# Mutating a minibinder against a DUF1476 domain-containing protein from Yoonia

A helical surface that mixes acidic and basic side chains with exposed nonpolar ones poses a chemical problem: a binder must cover the nonpolar groups without stranding the charges between them. The DUF1476 domain-containing protein from Yoonia presents such a site, here to an 83-residue minibinder. All structures and effects below are predictions from a structural model, plausible but unverified by experiment.

Target sequence: MNTLEERERAFEAKFAHDQEMQFNAIARRNHLLGEWAAALLDKNISETAAYADEIVKVGTAARDDSVILQKLAADLGPRVDGATLHAQMTTLLQEAKAQVLREC

Starting binder: SSIEEEREELIEELDEFAEFLRELLAELEETGDVDSARERFRERARELYEKIEEVTEENKELGYVRPLFYLREWDFRRRLRAR

The binder engages the site through its first and third helices. Each step applies mutations to the working design, the best binder so far.

## Step 1: R72I and R79I

Relative to the working design, R72I with R79I makes the predicted interaction much weaker. The arginines, both on helix 3, form salt bridges with target Asp53 and Glu35, respectively. Isoleucine cannot pair with a carboxylate, a possible reason why the variant has no reliable pose.

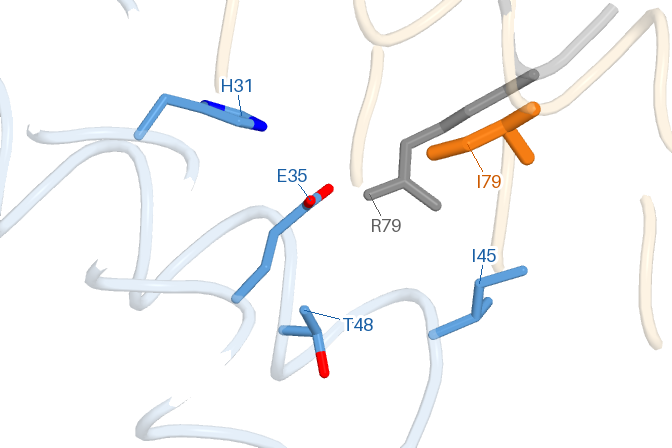
R79I near target His31, Glu35 and Ile45, with the old side chain gray, the new one orange and target residues blue. Here and below, any dashes link polar atoms that lie close in one sampled model; only those that persist from model to model count as bonds in the text.

## Step 2: D15G and L68T

With D15G and L68T applied, binding is presumably much reduced. Asp15, on helix 1, pairs with target Lys57 despite the nearby Asp53, and Leu68 rests against target Thr60. Glycine removes the charge and may loosen the helix, while threonine offers less nonpolar surface. The resulting pose is uncertain.

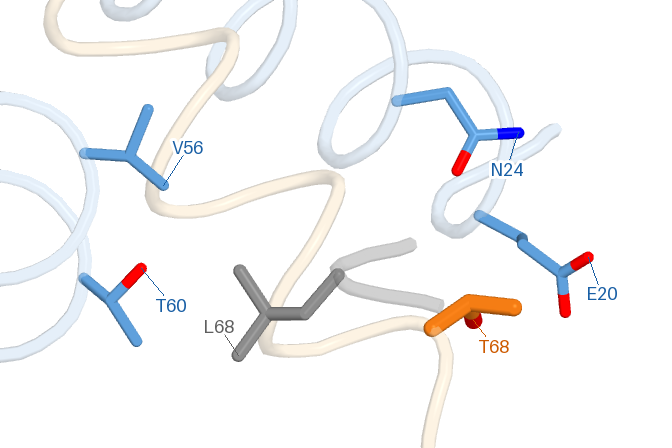
L68T, overlaid on the earlier design's pose, near target Glu20, Asn24, Val56 and Thr60.

## Step 3: Y64L and L71Y

The binder carrying Y64L and L71Y is predicted to bind far more loosely. Tyr64 touches target Thr60, while Leu71 nestles among target Ala27, Arg28, His31 and Val56. A tyrosine ring may be too large for that space, but no dependable pose emerges to show it.

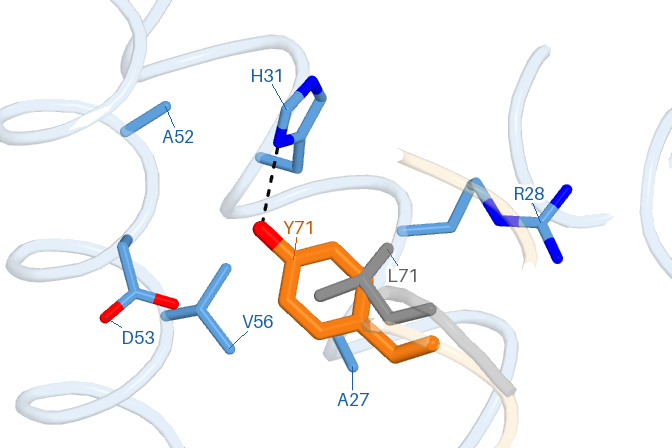
L71Y among target Ala27, Arg28, His31 and Val56.

## Step 4: P67K and L68F

With P67K and L68F installed, the binder is expected to prove markedly inferior. Pro67 lies against target Phe23 and Asn24, whereas lysine keeps only Phe23. Phe68 extends from target Thr60 to Val56 and Lys57. The damage may be electrostatic: binder Arg66 loses its salt bridge with target Glu20, and binder Arg72 approaches the like-charged Lys57.

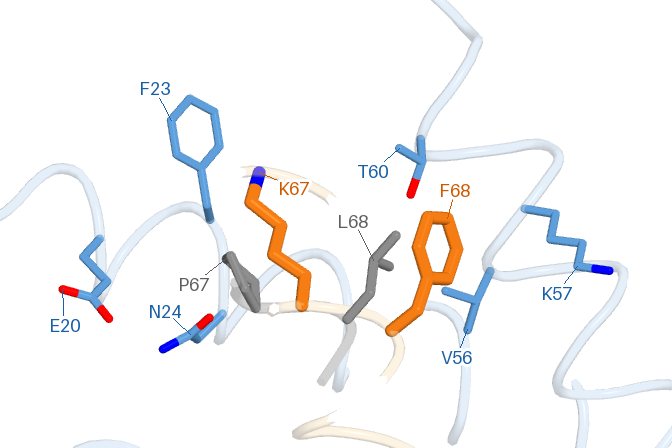
P67K and L68F near target Phe23, Asn24, Val56, Lys57 and Thr60.

## Step 5: L21Q and R72A

L21Q with R72A makes the modelled interaction weaker. Binder position 21 has no lasting target contact as either residue. Alanine at 72 gives up the salt bridge with target Asp53, the likelier cause, although the glutamine could disturb the binder's own fold.

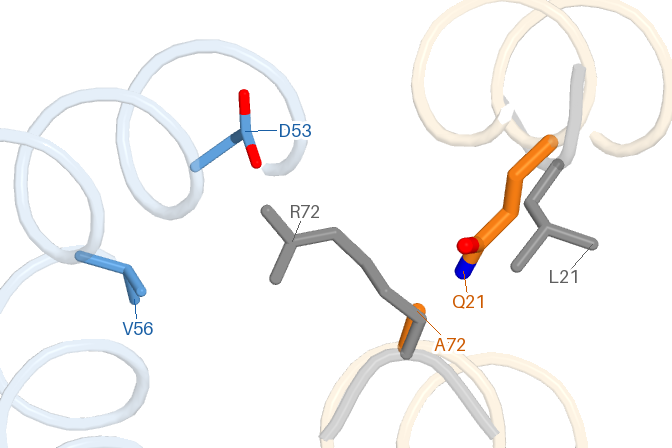
R72A and L21Q, with target Asp53 and Val56.

## Step 6: P67W and R78L

With P67W and R78L applied, predicted binding is greatly reduced. Arg78 hydrogen-bonds to target His31 and pairs with Glu35, and leucine can do neither. Tryptophan also adds considerable bulk where proline meets target Phe23 and Asn24. The complex is too uncertain to show which matters more.

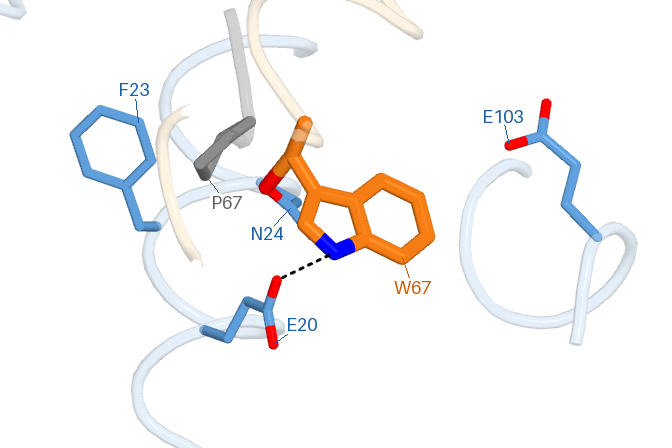
P67W near target Glu20, Phe23 and Asn24.

## Step 7: G63W and R83I

With G63W and R83I, the binder is predicted to bind more tightly. Gly63, on helix 3, has no side chain to offer, whereas tryptophan covers target Gln19, Glu20 and Phe23. Binder Leu68 and Tyr64 now meet Phe23 too, although the Tyr64 contact with target Thr60 and the Arg66 bridge to target Glu20 lapse. Terminal position 83 makes no steady contact either way, so burial of Phe23 is the more plausible explanation. Both mutations enter the working design.

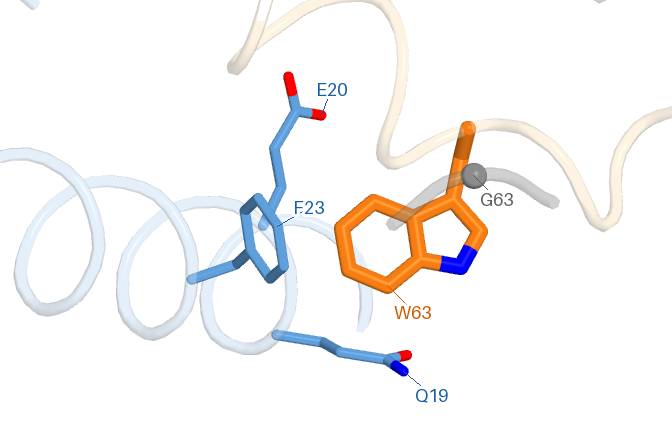
G63W beside target Gln19, Glu20 and Phe23.

## Step 8: Y64K and R79M

With Y64K and R79M installed, the binder is expected to be inferior. Lys64 keeps the tyrosine's contact with target Phe23 and hydrogen-bonds to the backbone of target Thr60 and Ala62. Met79 forfeits the bridge to target Glu35 and only grazes target Ala49. The pose shifts, and binder Arg22 loses its hold on target Ala49, Ala50 and Asp53, which may outweigh the new contacts.

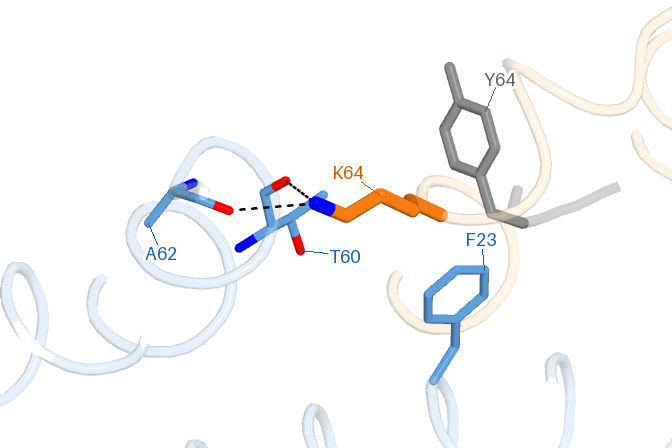
Y64K near target Phe23, Thr60 and Ala62.

## Step 9: R22D and R79Y

Relative to the working design, R22D with R79Y makes the computed interaction far weaker. Arg22 lies across target Ala49 and Ala50 and pairs with Asp53. Aspartate is shorter, would be repelled by Asp53, and makes no persistent contact. Tyr79 finds nothing to replace the bridge to target Glu35, and packing around target Gln19 and Phe23 also erodes.

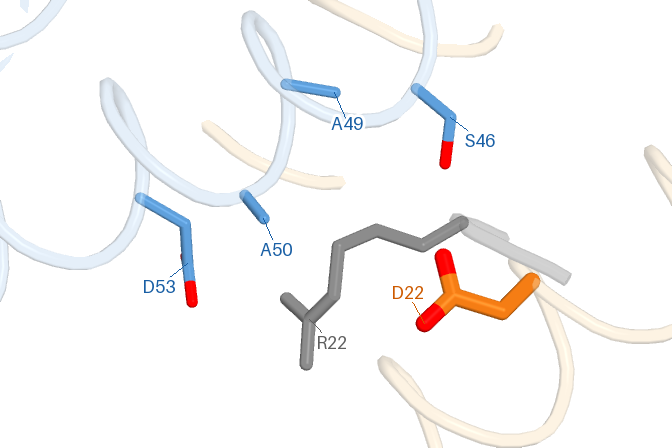
R22D near target Ser46, Ala49, Ala50 and Asp53.

## Step 10: L68E and D75S

With L68E and D75S applied, binding is presumably reduced. Glutamate abandons the leucine's contact with target Phe23, a poor partner for a charge. Ser75 removes a negative charge near target Glu35 and still touches His31, but lacks the aspartate's hydrogen bond to it. Binder Asp15 also loses its bridge to target Lys57.

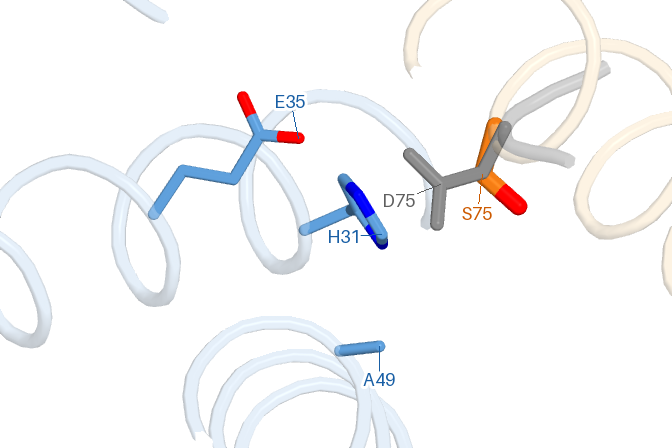
D75S near target His31, Glu35 and Ala49.

## Step 11: Y49R and R79M

The binder carrying Y49R and R79M is predicted to bind more tightly. Binder position 49, on helix 2, stays clear of the target. Met79 trades the bridge to target Glu35 for nonpolar contact with target Ile45, which it does not achieve in step 8. Its flexible chain seems useful when the pose lets it reach Ile45, though Arg49 may contribute indirectly. Both mutations are carried forward.

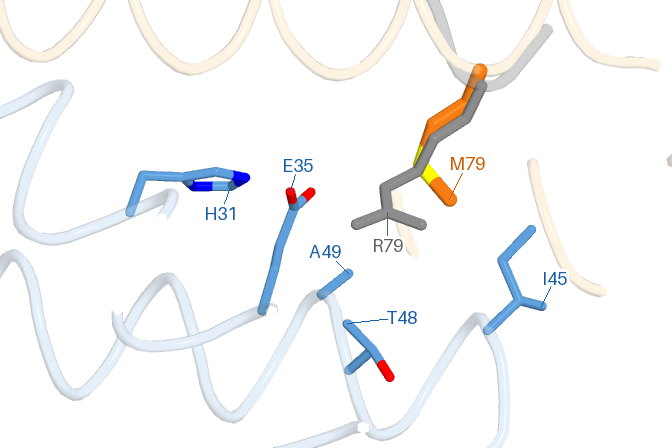
R79M near target His31, Glu35, Ile45 and Ala49.

## Step 12: A18N and P67Y

With A18N and P67Y installed, the binder is expected to prove roughly equivalent. Asn18 hydrogen-bonds to target Asp53, which alanine only brushes. Tyr67 keeps the proline's contact with target Phe23, adds Asn24 and hydrogen-bonds to Glu20. Binder Arg72, however, leaves Asp53 for target His31, so gains and losses may cancel. Neither mutation is kept.

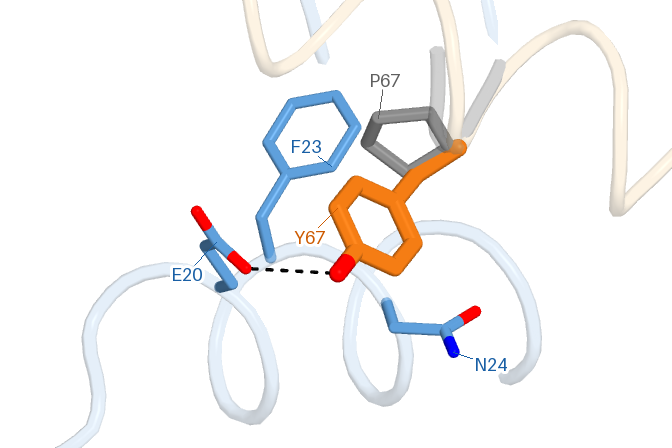
P67Y beside target Glu20, Phe23 and Asn24.

## Step 13: D15S and D75E

D15S with D75E makes the predicted interaction weaker. Serine scarcely reaches target Lys57 and cannot form the aspartate's salt bridge. Glu75 still lies against target His31, but the hydrogen bond is gone. As in step 10, easing like-charge crowding apparently does not repay the loss of these polar contacts.

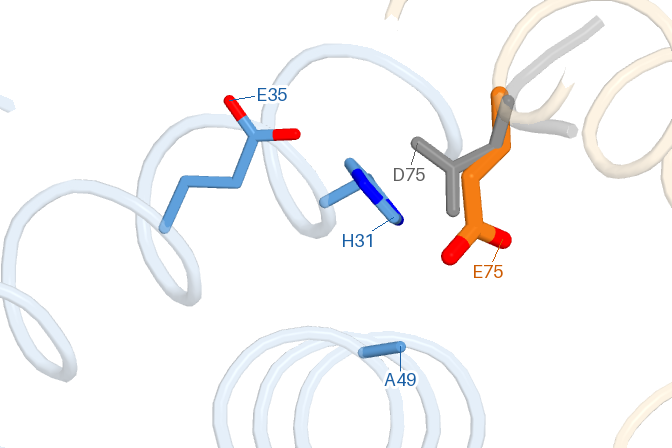
D75E near target His31, Glu35 and Ala49.

## Step 14: E29D and L71V

With E29D and L71V applied, binding is presumably about maintained. Shortening binder Glu29 removes only a glancing contact with target Ile45. Val71 loses target Arg28 but retains Ala27, His31 and Val56, suggesting that this space tolerates a smaller aliphatic residue. Neighboring contacts rearrange, and the working design stays unchanged.

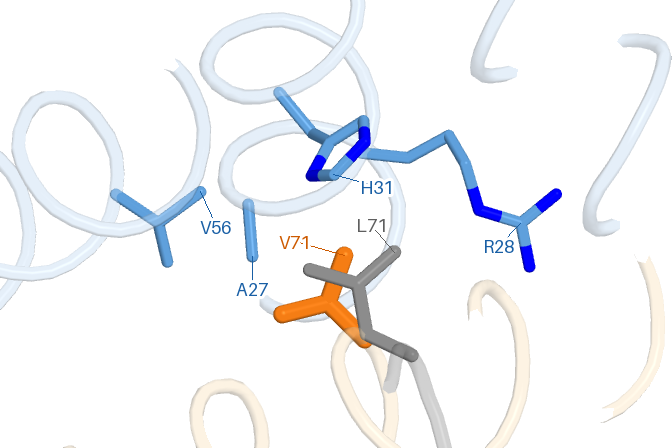
L71V among target Ala27, Arg28, His31 and Val56.

## Step 15: E29V and P67I

With E29V and P67I, the binder is predicted to bind more tightly. Val29 settles against target Ile45, joined by binder Leu25. Ile67 spreads from target Phe23 to Glu20 and Asn24, and binder Arg66 regains its bridge to Glu20. Added nonpolar packing at both ends of the site may explain the gain. Both mutations join the working design.

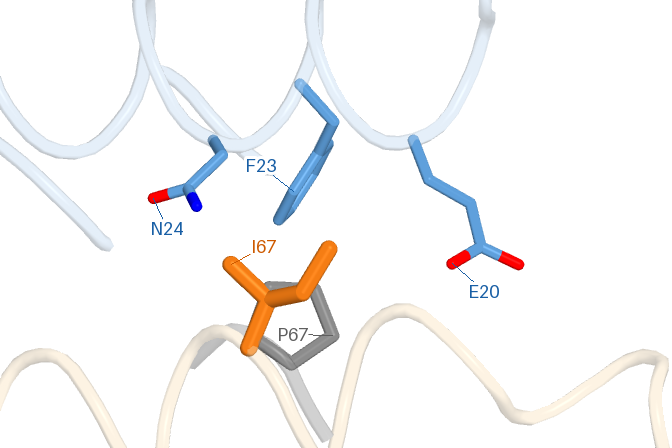
P67I beside target Glu20, Phe23 and Asn24.

## Step 16: V29E and Y64K

With V29E and Y64K installed, the binder is expected to be about equivalent. Glu29 preserves the contact with target Ile45 and Lys64 that with target Phe23, probably through their methylene groups. Neither valine nor tyrosine appears essential here, which hints that Ile67 matters more in step 15. The mutations are not retained.

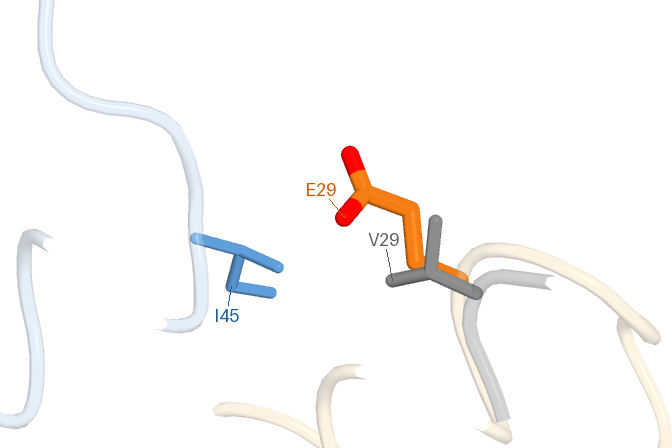
V29E beside target Ile45.

## Step 17: F17L and V29E

Relative to the working design, F17L with V29E makes the modelled interaction weaker. Glu29 again touches target Ile45, and binder position 17 has no steady target contact. Binder Leu71 slips from target His31, while binder Trp74 gains a hydrogen bond to target Gln99. Since V29E is tolerated in step 16, Phe17 may support the fold, but the contacts do not establish this.

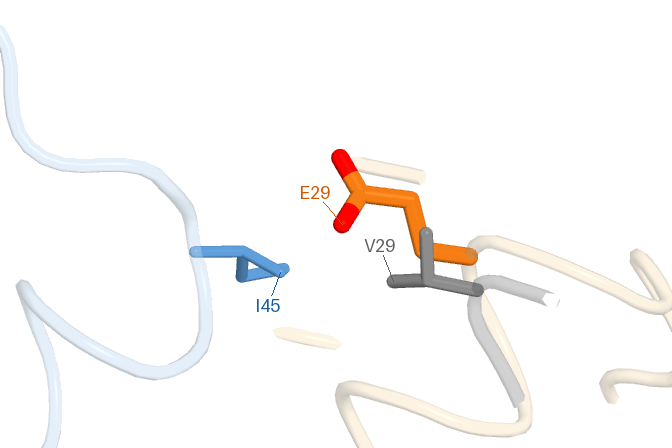
V29E next to target Ile45.

## What this target wants from a binder

The best design is that of step 15, carrying E29V, Y49R, G63W, P67I, R79M and R83I. It is predicted to bind far better than the starting binder, with a confidently modelled interface.

Final binder: SSIEEEREELIEELDEFAEFLRELLAELVETGDVDSARERFRERARELREKIEEVTEENKELWYVRILFYLREWDFRRMLRAI

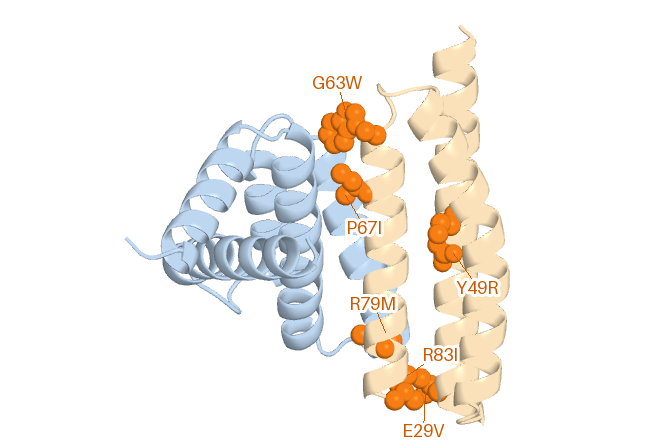
The final complex, with the target pale blue, the binder pale orange and side chains that differ from the start as orange spheres.

The predictions favor nonpolar cover at both ends of the site, although paired mutations leave individual contributions uncertain. Target Phe23 is covered by a large aromatic at binder position 63, with Ile67, Leu68 and the more tolerant position 64. Target Ile45 is covered by binder Leu25, Val29, Met79 and, in the final model, Ile83. Between these patches, position 71 suits a compact aliphatic residue, with binder Trp74 alongside on target Arg28 and His31.

The predictions also favor keeping the polar partners: binder Arg22 and Arg72 for target Asp53, Asp15 for target Lys57, Asp75 for target His31, and Arg78 for target His31 and Glu35. Changes to avoid, each seen only alongside another mutation, are removing or reversing these charges, lengthening Asp75, replacing Leu68, placing tyrosine at 71, lysine or tryptophan at 67, or isoleucine or tyrosine at 79, and shrinking Phe17.